The target is the MaoC family dehydratase from a Chloroflexota bacterium.

Target sequence: MAYQYDELQEGAELPNEHRTPTTEKVVGFCDATGNAGPQFLDPEFAQEKMGLPGPIVPGNMKQGFLDQYLRRHFGRNQITRLQLNHRRPDVHNAEMTIGGEVTRTYEAEGRRMVDLEIHIDNPQGDRSVRGAATIAFD

Starting nanobody binder, numbered sequentially along the chain: QLQLVESGGGLVQAGGSMRLSCAASGFSYIFSMGWHRQAPGKQRELVAKIIQIVTRYDDSVKGRFTISRDNTKNTVYLQMNSLKVEDTAVYYCAARVWVDGETLWYWGQGTQVTVSS

Predicted starting complex, target first:
Amino acid sequence: MAYQYDELQEGAELPNEHRTPTTEKVVGFCDATGNAGPQFLDPEFAQEKMGLPGPIVPGNMKQGFLDQYLRRHFGRNQITRLQLNHRRPDVHNAEMTIGGEVTRTYEAEGRRMVDLEIHIDNPQGDRSVRGAATIAFD
Amino acid sequence: QLQLVESGGGLVQAGGSMRLSCAASGFSYIFSMGWHRQAPGKQRELVAKIIQIVTRYDDSVKGRFTISRDNTKNTVYLQMNSLKVEDTAVYYCAARVWVDGETLWYWGQGTQVTVSS
Repeated sequence: MAYQYDELQEGAELPNEHRTPTTEKVVGFCDATGNAGPQFLDPEFAQEKMGLPGPIVPGNMKQGFLDQYLRRHFGRNQITRLQLNHRRPDVHNAEMTIGGEVTRTYEAEGRRMVDLEIHIDNPQGDRSVRGAATIAFD
Repeated sequence: QLQLVESGGGLVQAGGSMRLSCAASGFSYIFSMGWHRQAPGKQRELVAKIIQIVTRYDDSVKGRFTISRDNTKNTVYLQMNSLKVEDTAVYYCAARVWVDGETLWYWGQGTQVTVSS
């Protein structure tokens, strides 16, 4: 169920959601979008050229997870701002935890507004993506 | 020079087997390799492809055809078992390469597979 504006207060935590970007899901995303660089698909390239433990999840796939998360909780209300900071790579097959917190509620020019922190955490508890979003209610 | 070279086509009786090979040369990174086929009067259609460790097959060939590749990742094979007359087509090796953030298609010359009853 999407939130109503009056249910939201500063400091409120949104529910956690869990996503596992399996190798098959990442391959499907790369195949469908053409965002198919070797860092996303080639274990040797990831390990030898980038020093990673394995191939990683594309940033735009992770943005898609966060966009879906916001639409699940805020429904048709307009996302007027979405800014992401990709802090660490995420490897295939590792469960992600997606969450968020209301950082500010306010009115601007007759519109009811909510600012959020949003994030993706890896299984080690590292915040691999941190973002800020603004939702406008009518 | 970027090339895909198919081999292994020819004539085979229905129920028989055939193995196609495709060798890629000159590519720095191929993210997908596979096989498409074109029967007379039909559009070219995907048969099978391999991306990393993931294989995909057209439903008409599942359980009969197997795609694989060698340790270098530059040669792919199509093992075709229990062949049917409907499998008669020109088979093309295809590669999708990633260059400067875009994907491009490269095609082999094609090899004829003819299945007789």

All structures and changes in binding described here are computed predictions, not measurements.

## Round 1: Y29->M

Binder Y29, in CDR1, hydrogen-bonds to the backbone of target A36 and lies against target G37 and P38. Against the template (the best design so far, here the starting one), Y29->M is predicted to make a far poorer binder.

The variant has no reliable placement on the target. Methionine lacks both ring and hydroxyl, so it probably reproduces neither the flat packing nor the hydrogen bond. Y29 stays.

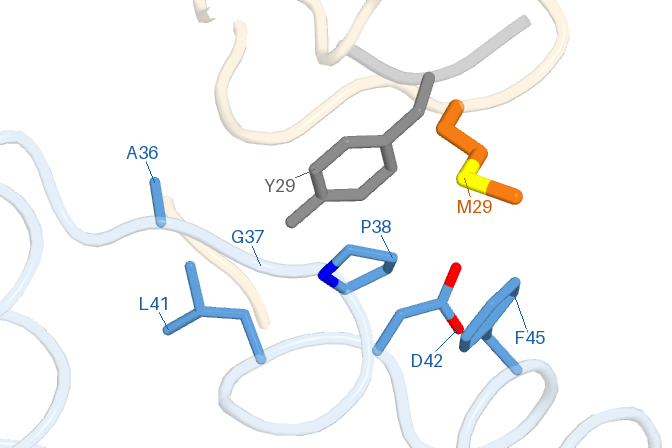
Y29->M near target A36, G37 and P38, with the old side chain gray, the new one orange and target residues blue. The close-ups each come from a single predicted structure, whose polar contacts are dashed; the text goes by what most predictions agree on, which may be fewer bonds.

## Round 2: W98->A

Binder W98, in CDR3, covers target A36, G37 and P38. Under W98->A, the interface is expected to become much weaker.

No dependable complex emerges. Glycine leaves the target backbone accessible to a broad ring, and alanine's methyl group is presumably too small to cover it. The template keeps W98.

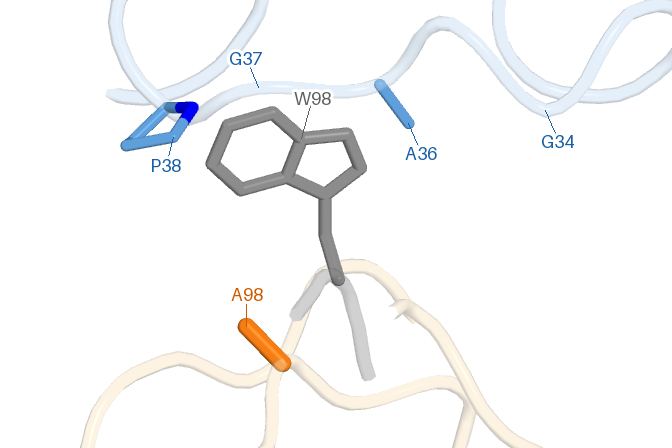
W98->A laid onto the earlier design's pose, with target G34, A36, G37 and P38.

## Round 3: Q52->P

Binder Q52, in CDR2, only grazes target T23, V27, L41 and P43. For Q52->P, the prediction is greatly weakened binding relative to the template.

The variant's position is uncertain. With so little contact to lose, the cause may lie in the loop itself, since proline restricts the backbone and removes an amide hydrogen. The change is dropped.

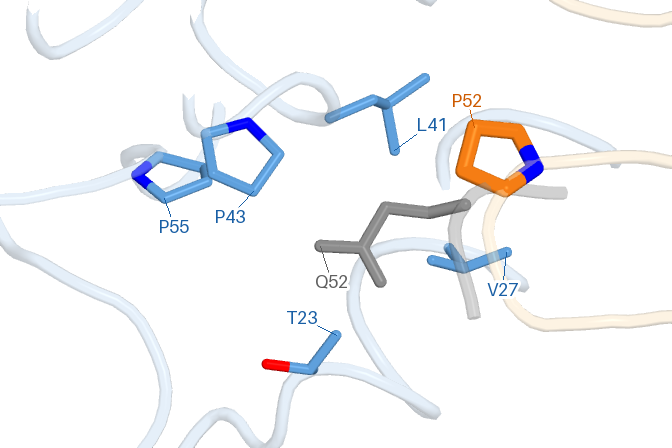
Q52->P beside target T23, V27, L41 and P43.

## Round 4: W98->Q

This change puts a polar amide in place of the binder's indole over target A36, G37 and P38. Applied to the template, W98->Q is predicted to be highly detrimental to binding.

The complex cannot be modelled with confidence. Glutamine reaches further than alanine and can form hydrogen bonds, but apparently neither property replaces a wide aromatic face. W98 remains.

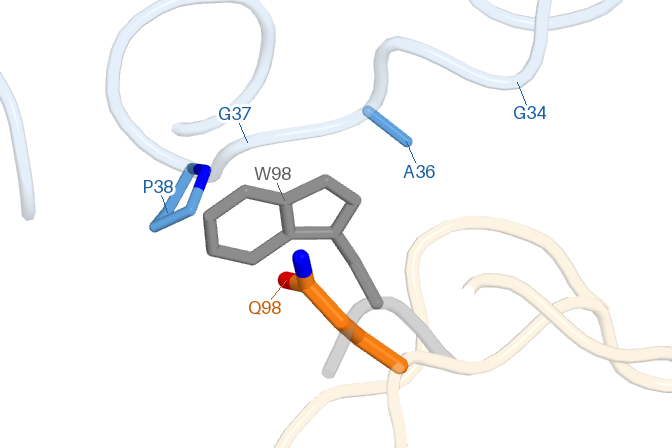
W98->Q next to target G34, A36, G37 and P38.

## Round 5: K49->Y

Binder K49, in CDR2, forms a salt bridge with target D31. The modelled interaction of the K49->Y variant gains strength over the template.

Y49 both hydrogen-bonds to target D31 and rests against it, while binder R96 loses its hydrogen bond to that residue's backbone. Tyrosine may suit the site because it keeps a polar link, adds packing and costs less to withdraw from water than lysine. Y49 enters the template.

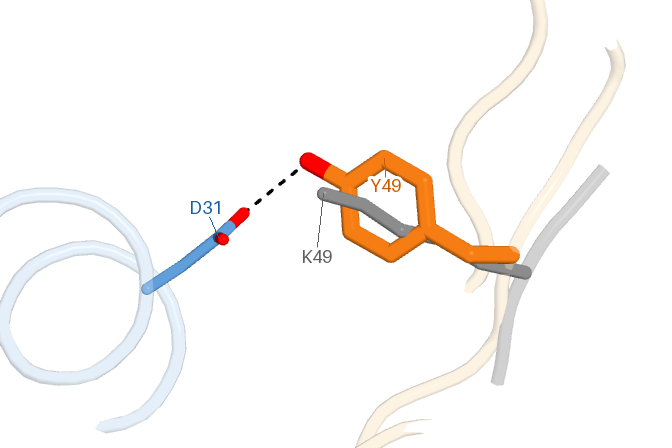
K49->Y with target D31.

## Round 6: W98->G

In the new template, binder W98 hydrogen-bonds to the backbone of target G34 besides covering target A36, G37 and P38. W98->G is predicted to leave the nanobody a much poorer binder.

G98 only brushes target A36. Binder F31 picks up contact with target C30, but this seems small compensation for the indole's packing and hydrogen bond. The template is unchanged.

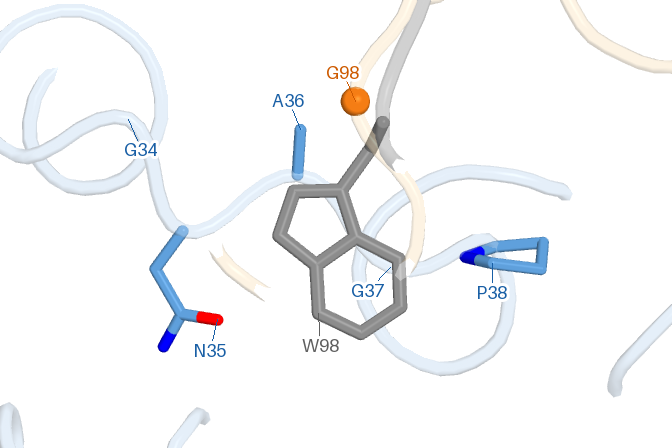
W98->G along the target stretch from G34 to P38.

## Round 7: F31->L and I51->L

Binder F31, in CDR1, touches target A36 and L41, and binder I51, in CDR2, touches target V27, D31 and L41. With leucine at both positions, the computed interface becomes far weaker.

The variant finds no convincing docking position. Both sites remain hydrophobic, which suggests that shape matters too, although the blame cannot be assigned to either change. Neither is kept.

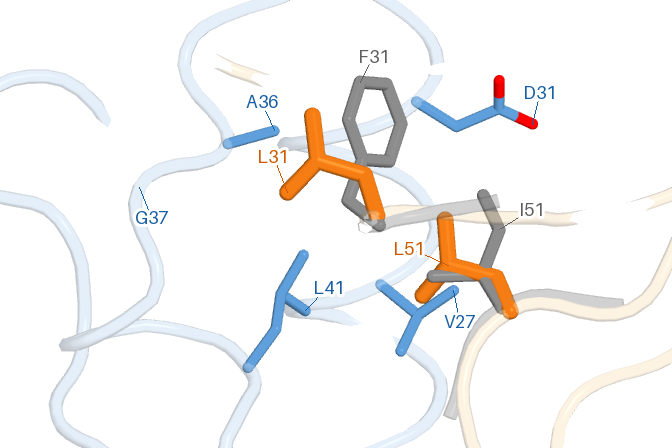
F31->L and I51->L laid onto the earlier design's pose, with target V27, D31, A36 and L41.

## Round 8: R56->F

Binder R56, in CDR2, forms a salt bridge with target E24 in the starting design but has no consistent partner in the current template. For R56->F, predicted binding is sharply weakened.

No trustworthy binding mode results, and the contacts do not explain the loss. The template stays as it is.

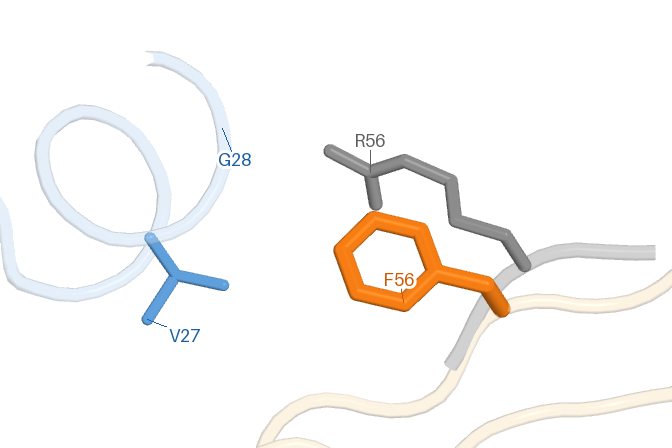
R56->F near target V27 and G28.

## Round 9: I51->R

Binder I51 sits against target V27, D31 and L41. Applied to the template, I51->R is predicted to be very harmful to binding.

The variant cannot be placed reliably. Arginine could in principle pair with target D31, but a long, charged side chain probably fits badly beside the target's valine and leucine. I51 is retained.

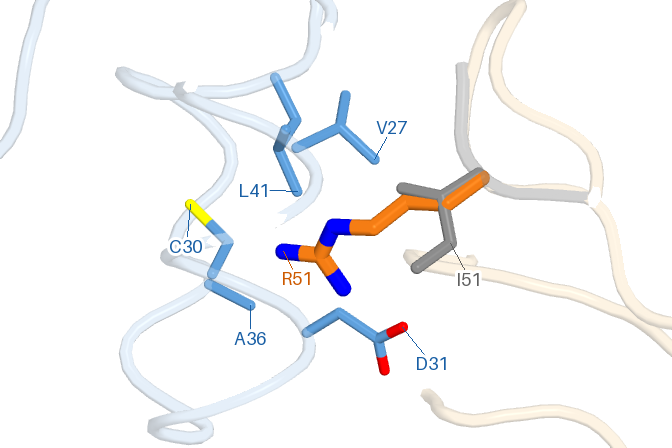
I51->R laid onto the earlier design's pose, with target V27, D31 and L41.

## Round 10: Q52->Y and R56->F

In CDR2, binder Q52 skims target T23, V27, L41 and P43, while binder R56 holds no lasting contact. With Q52->Y and R56->F together, the interaction is predicted to gain strength over the template.

Y52 settles against target T23, P43, P55 and H92, and F56 meets target V27. Binder K73, in the framework, gains a salt bridge with target D42. Since R56->F alone fares badly on the same template, Y52 appears to make the difference, plausibly by giving the prolines and histidine a ring to lean on. Whether F56 helps alongside it is untested. Both changes are carried forward.

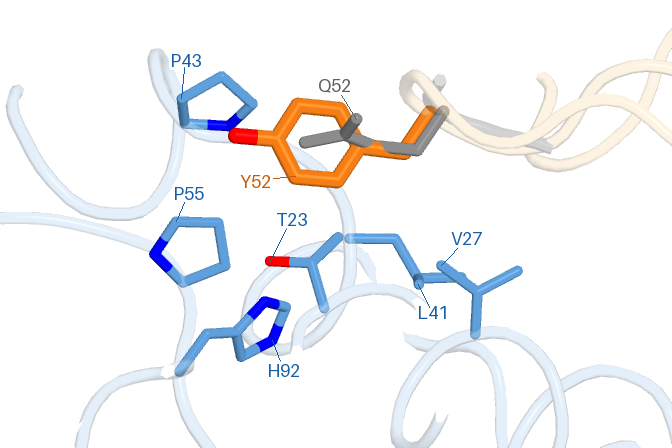
Q52->Y among target T23, P43, P55 and H92.

## Round 11: I51->V and W98->Y

Binder I51 contacts target V27, D31 and L41, and binder W98 spans target A36 to P38. Each is exchanged for a smaller relative. Against the template, the pair is predicted to give a far poorer binder.

The bound arrangement is unresolved. Even conservative trimming may leave gaps in the packing, though either change could be responsible. Both are discarded.

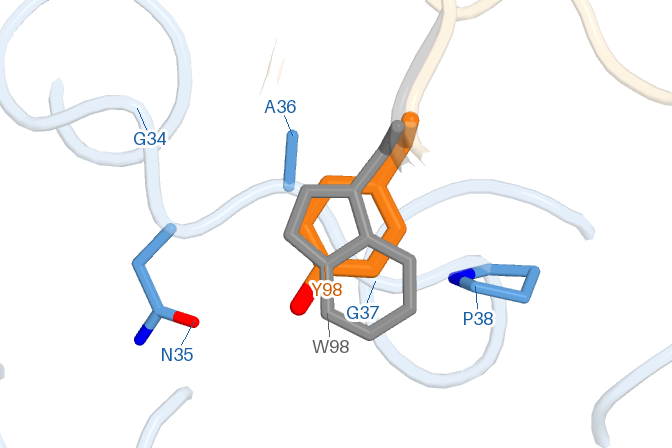
W98->Y beside target G34, A36, G37 and P38.

## Round 12: F31->K

The ring of binder F31 rests on target A36 and L41. Under F31->K, the interface is expected to become much weaker.

There is no credible complex to inspect. Those target side chains are nonpolar, so lysine likely gives up ring packing while bringing a charge they cannot satisfy. F31 stays.

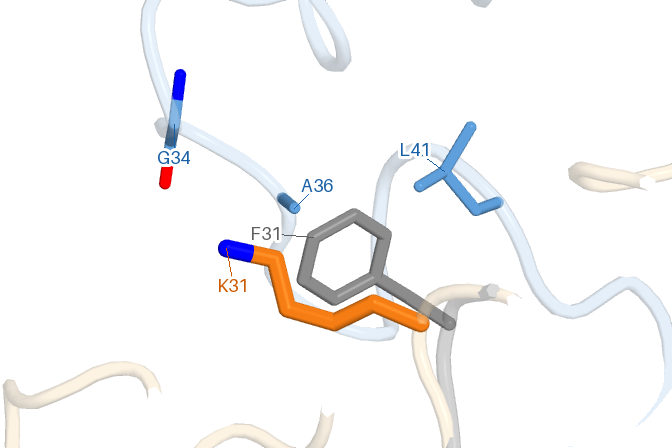
F31->K laid onto the earlier design's pose, with target G34, A36 and L41.

## Round 13: Y29->R and Y49->L

Binder Y29 hydrogen-bonds to the backbone of target A36 and covers target G37 and P38, while binder Y49 hydrogen-bonds to and leans on target D31. For Y29->R with Y49->L, the prediction is severely weakened binding.

The variant has no well-defined position. Leucine's side chain cannot hydrogen-bond to aspartate, and flexible arginine may be a poor stand-in for a ring, but these effects are not separated. The template keeps both tyrosines.

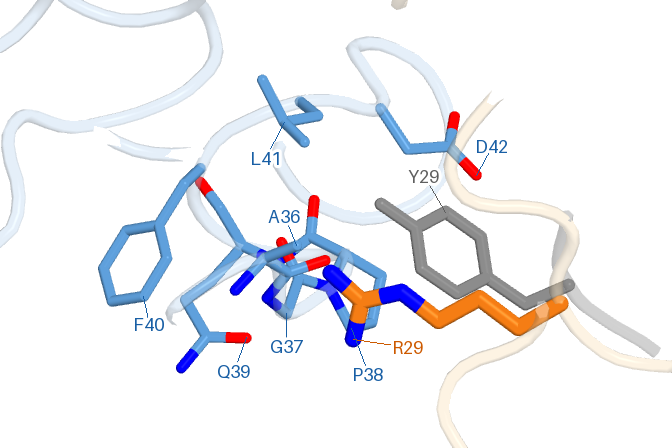
Y29->R laid onto the earlier design's pose, with target A36, G37, P38 and D42.

## Round 14: Y52->F and W98->M

Binder Y52 touches target T23, P43, P55 and H92, and binder W98 lies over target A36 to P38. Together, Y52->F and W98->M are predicted to be strongly detrimental to binding.

The new contacts cannot be established. Earlier replacements of W98 make the missing indole a likely cause, so this round says little about the hydroxyl of Y52. Neither change is adopted.

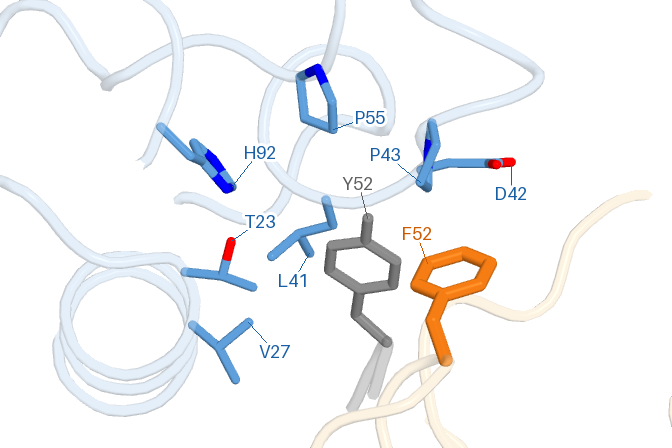
Y52->F among target T23, P43, P55 and H92.

## Round 15: F31->H and T103->I

Binder F31 contacts target A36 and L41, while binder T103, in CDR3, just reaches target G34. With F31->H and T103->I, the modelled interaction loses a great deal of strength against the template.

H31 still meets target A36 but no longer L41, and I103 only grazes A36. Binder Y29 also loses its hydrogen bond to target A36 and its packing with target G37. The smaller, more polar histidine may unsettle CDR1, although a role for I103 cannot be excluded. Both changes are dropped.

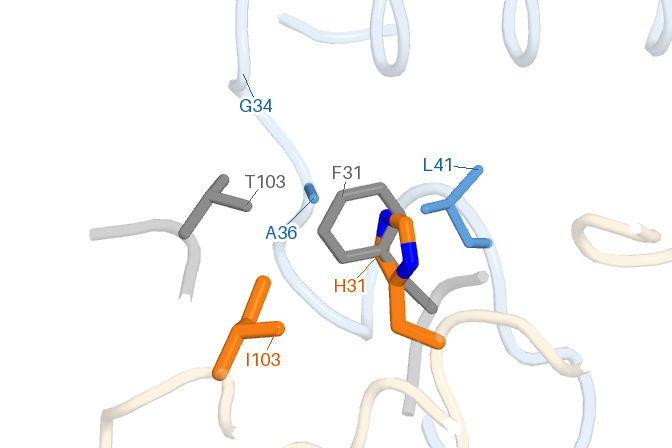
F31->H and T103->I with target G34, A36 and L41.

## Round 16: F31->R and Y49->L

Binder F31 lies against target A36 and L41, and binder Y49 engages target D31 through packing and a hydrogen bond. F31->R with Y49->L is predicted to leave a much poorer binder than the template.

No clear binding geometry emerges. The pair puts a charge at a nonpolar patch and removes a hydrogen-bond donor, and either could account for the result. The template stands.

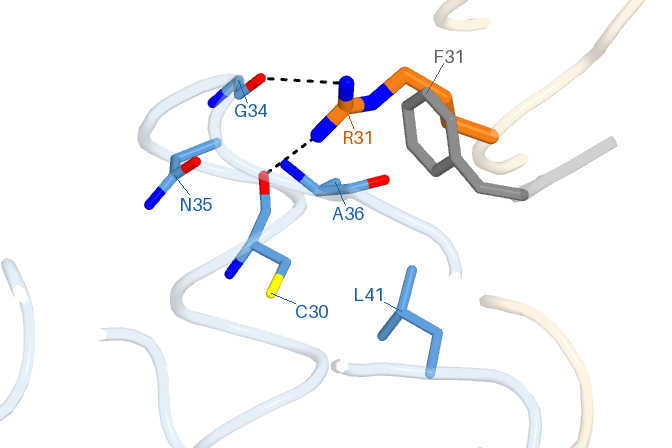
F31->R near target C30, A36 and L41.

## Round 17: W105->E

Binder W105, in CDR3, makes no consistent contact with the target. Under W105->E, the interface is predicted to become stronger.

E105 has no regular target partner either, so the contacts do not explain the gain. An indirect effect on loop conformation or overall charge is possible. E105 joins the template.

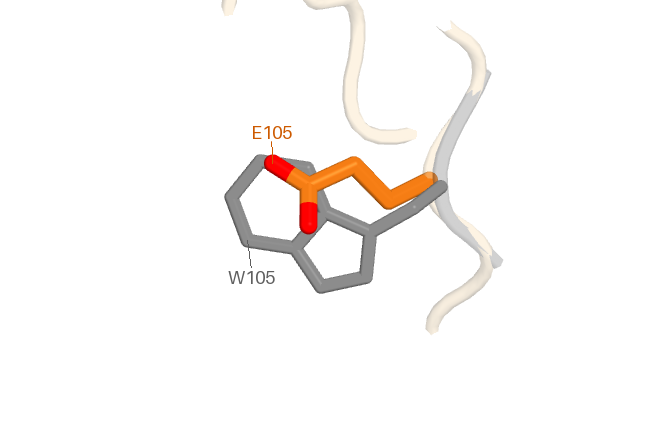
W105->E, with no target residue close enough to be drawn.

## Round 18: Y52->T

Binder Y52 now touches target T23, V27, P43, P55 and H92. For Y52->T, computed binding is greatly weakened relative to the template.

T52 rests on target L41 instead, and binder I53 and V54 both lose contact with target T23. Threonine seems too short to span the patch, and the ring may also help position its CDR2 neighbours. Y52 is kept.

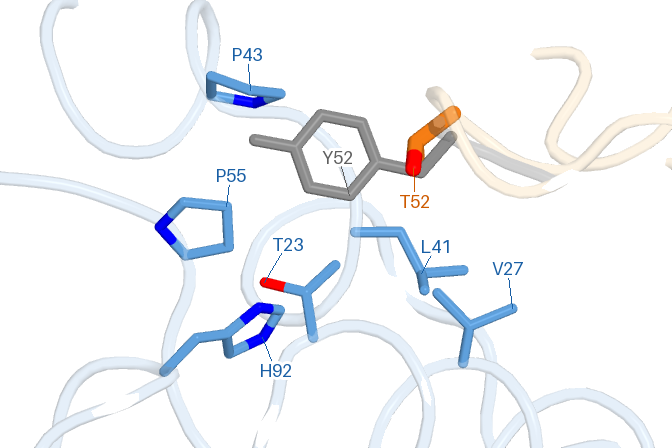
Y52->T among target T23, V27, L41, P43, P55 and H92.

## What the predictions favor

The best design comes from round 17. It carries K49->Y, Q52->Y, R56->F and W105->E, and is predicted to bind far better than the starting nanobody, with a confidently modelled interface.

Final sequence: QLQLVESGGGLVQAGGSMRLSCAASGFSYIFSMGWHRQAPGKQRELVAYIIYIVTFYDDSVKGRFTISRDNTKNTVYLQMNSLKVEDTAVYYCAARVWVDGETLEYWGQGTQVTVSS

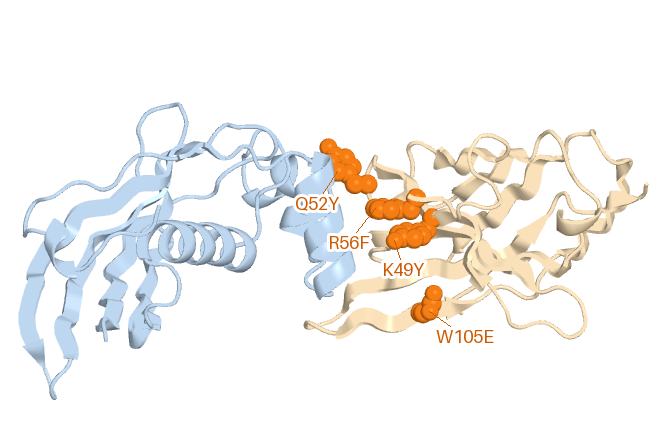
The whole final complex, with the target pale blue, the binder pale orange and the side chains that differ from the start as orange spheres.

The predictions favor large aromatic side chains against the target's glycine- and proline-bearing surfaces. Binder Y29 and W98 cover target G37 and P38 while hydrogen-bonding to the nearby backbone, and binder Y52 spans target T23, V27, P43, P55 and H92. Around target L41, the preference is for well-fitted hydrophobic groups, namely the ring of binder F31 and the branched chain of binder I51. Binder I53, V54 and F56 extend the packing along the target helix bearing T23 and V27, though F56 is favored only in company with Y52.

At target D31, tyrosine is preferred to lysine in binder position 49. Salt bridges from binder R96 to target D31 and from binder K73 to target D42 complete the modelled interface, but neither residue is varied. Glutamate is favored over tryptophan at binder position 105 for reasons the contacts leave open.

The predictions argue against removing the rings at binder positions 29, 52 and 98, placing positive charge at 31 or 51, and putting proline at 52. Even pairs of conservative changes at 31, 51 and 98 fare badly, which suggests that this target wants a match in shape as well as in chemistry.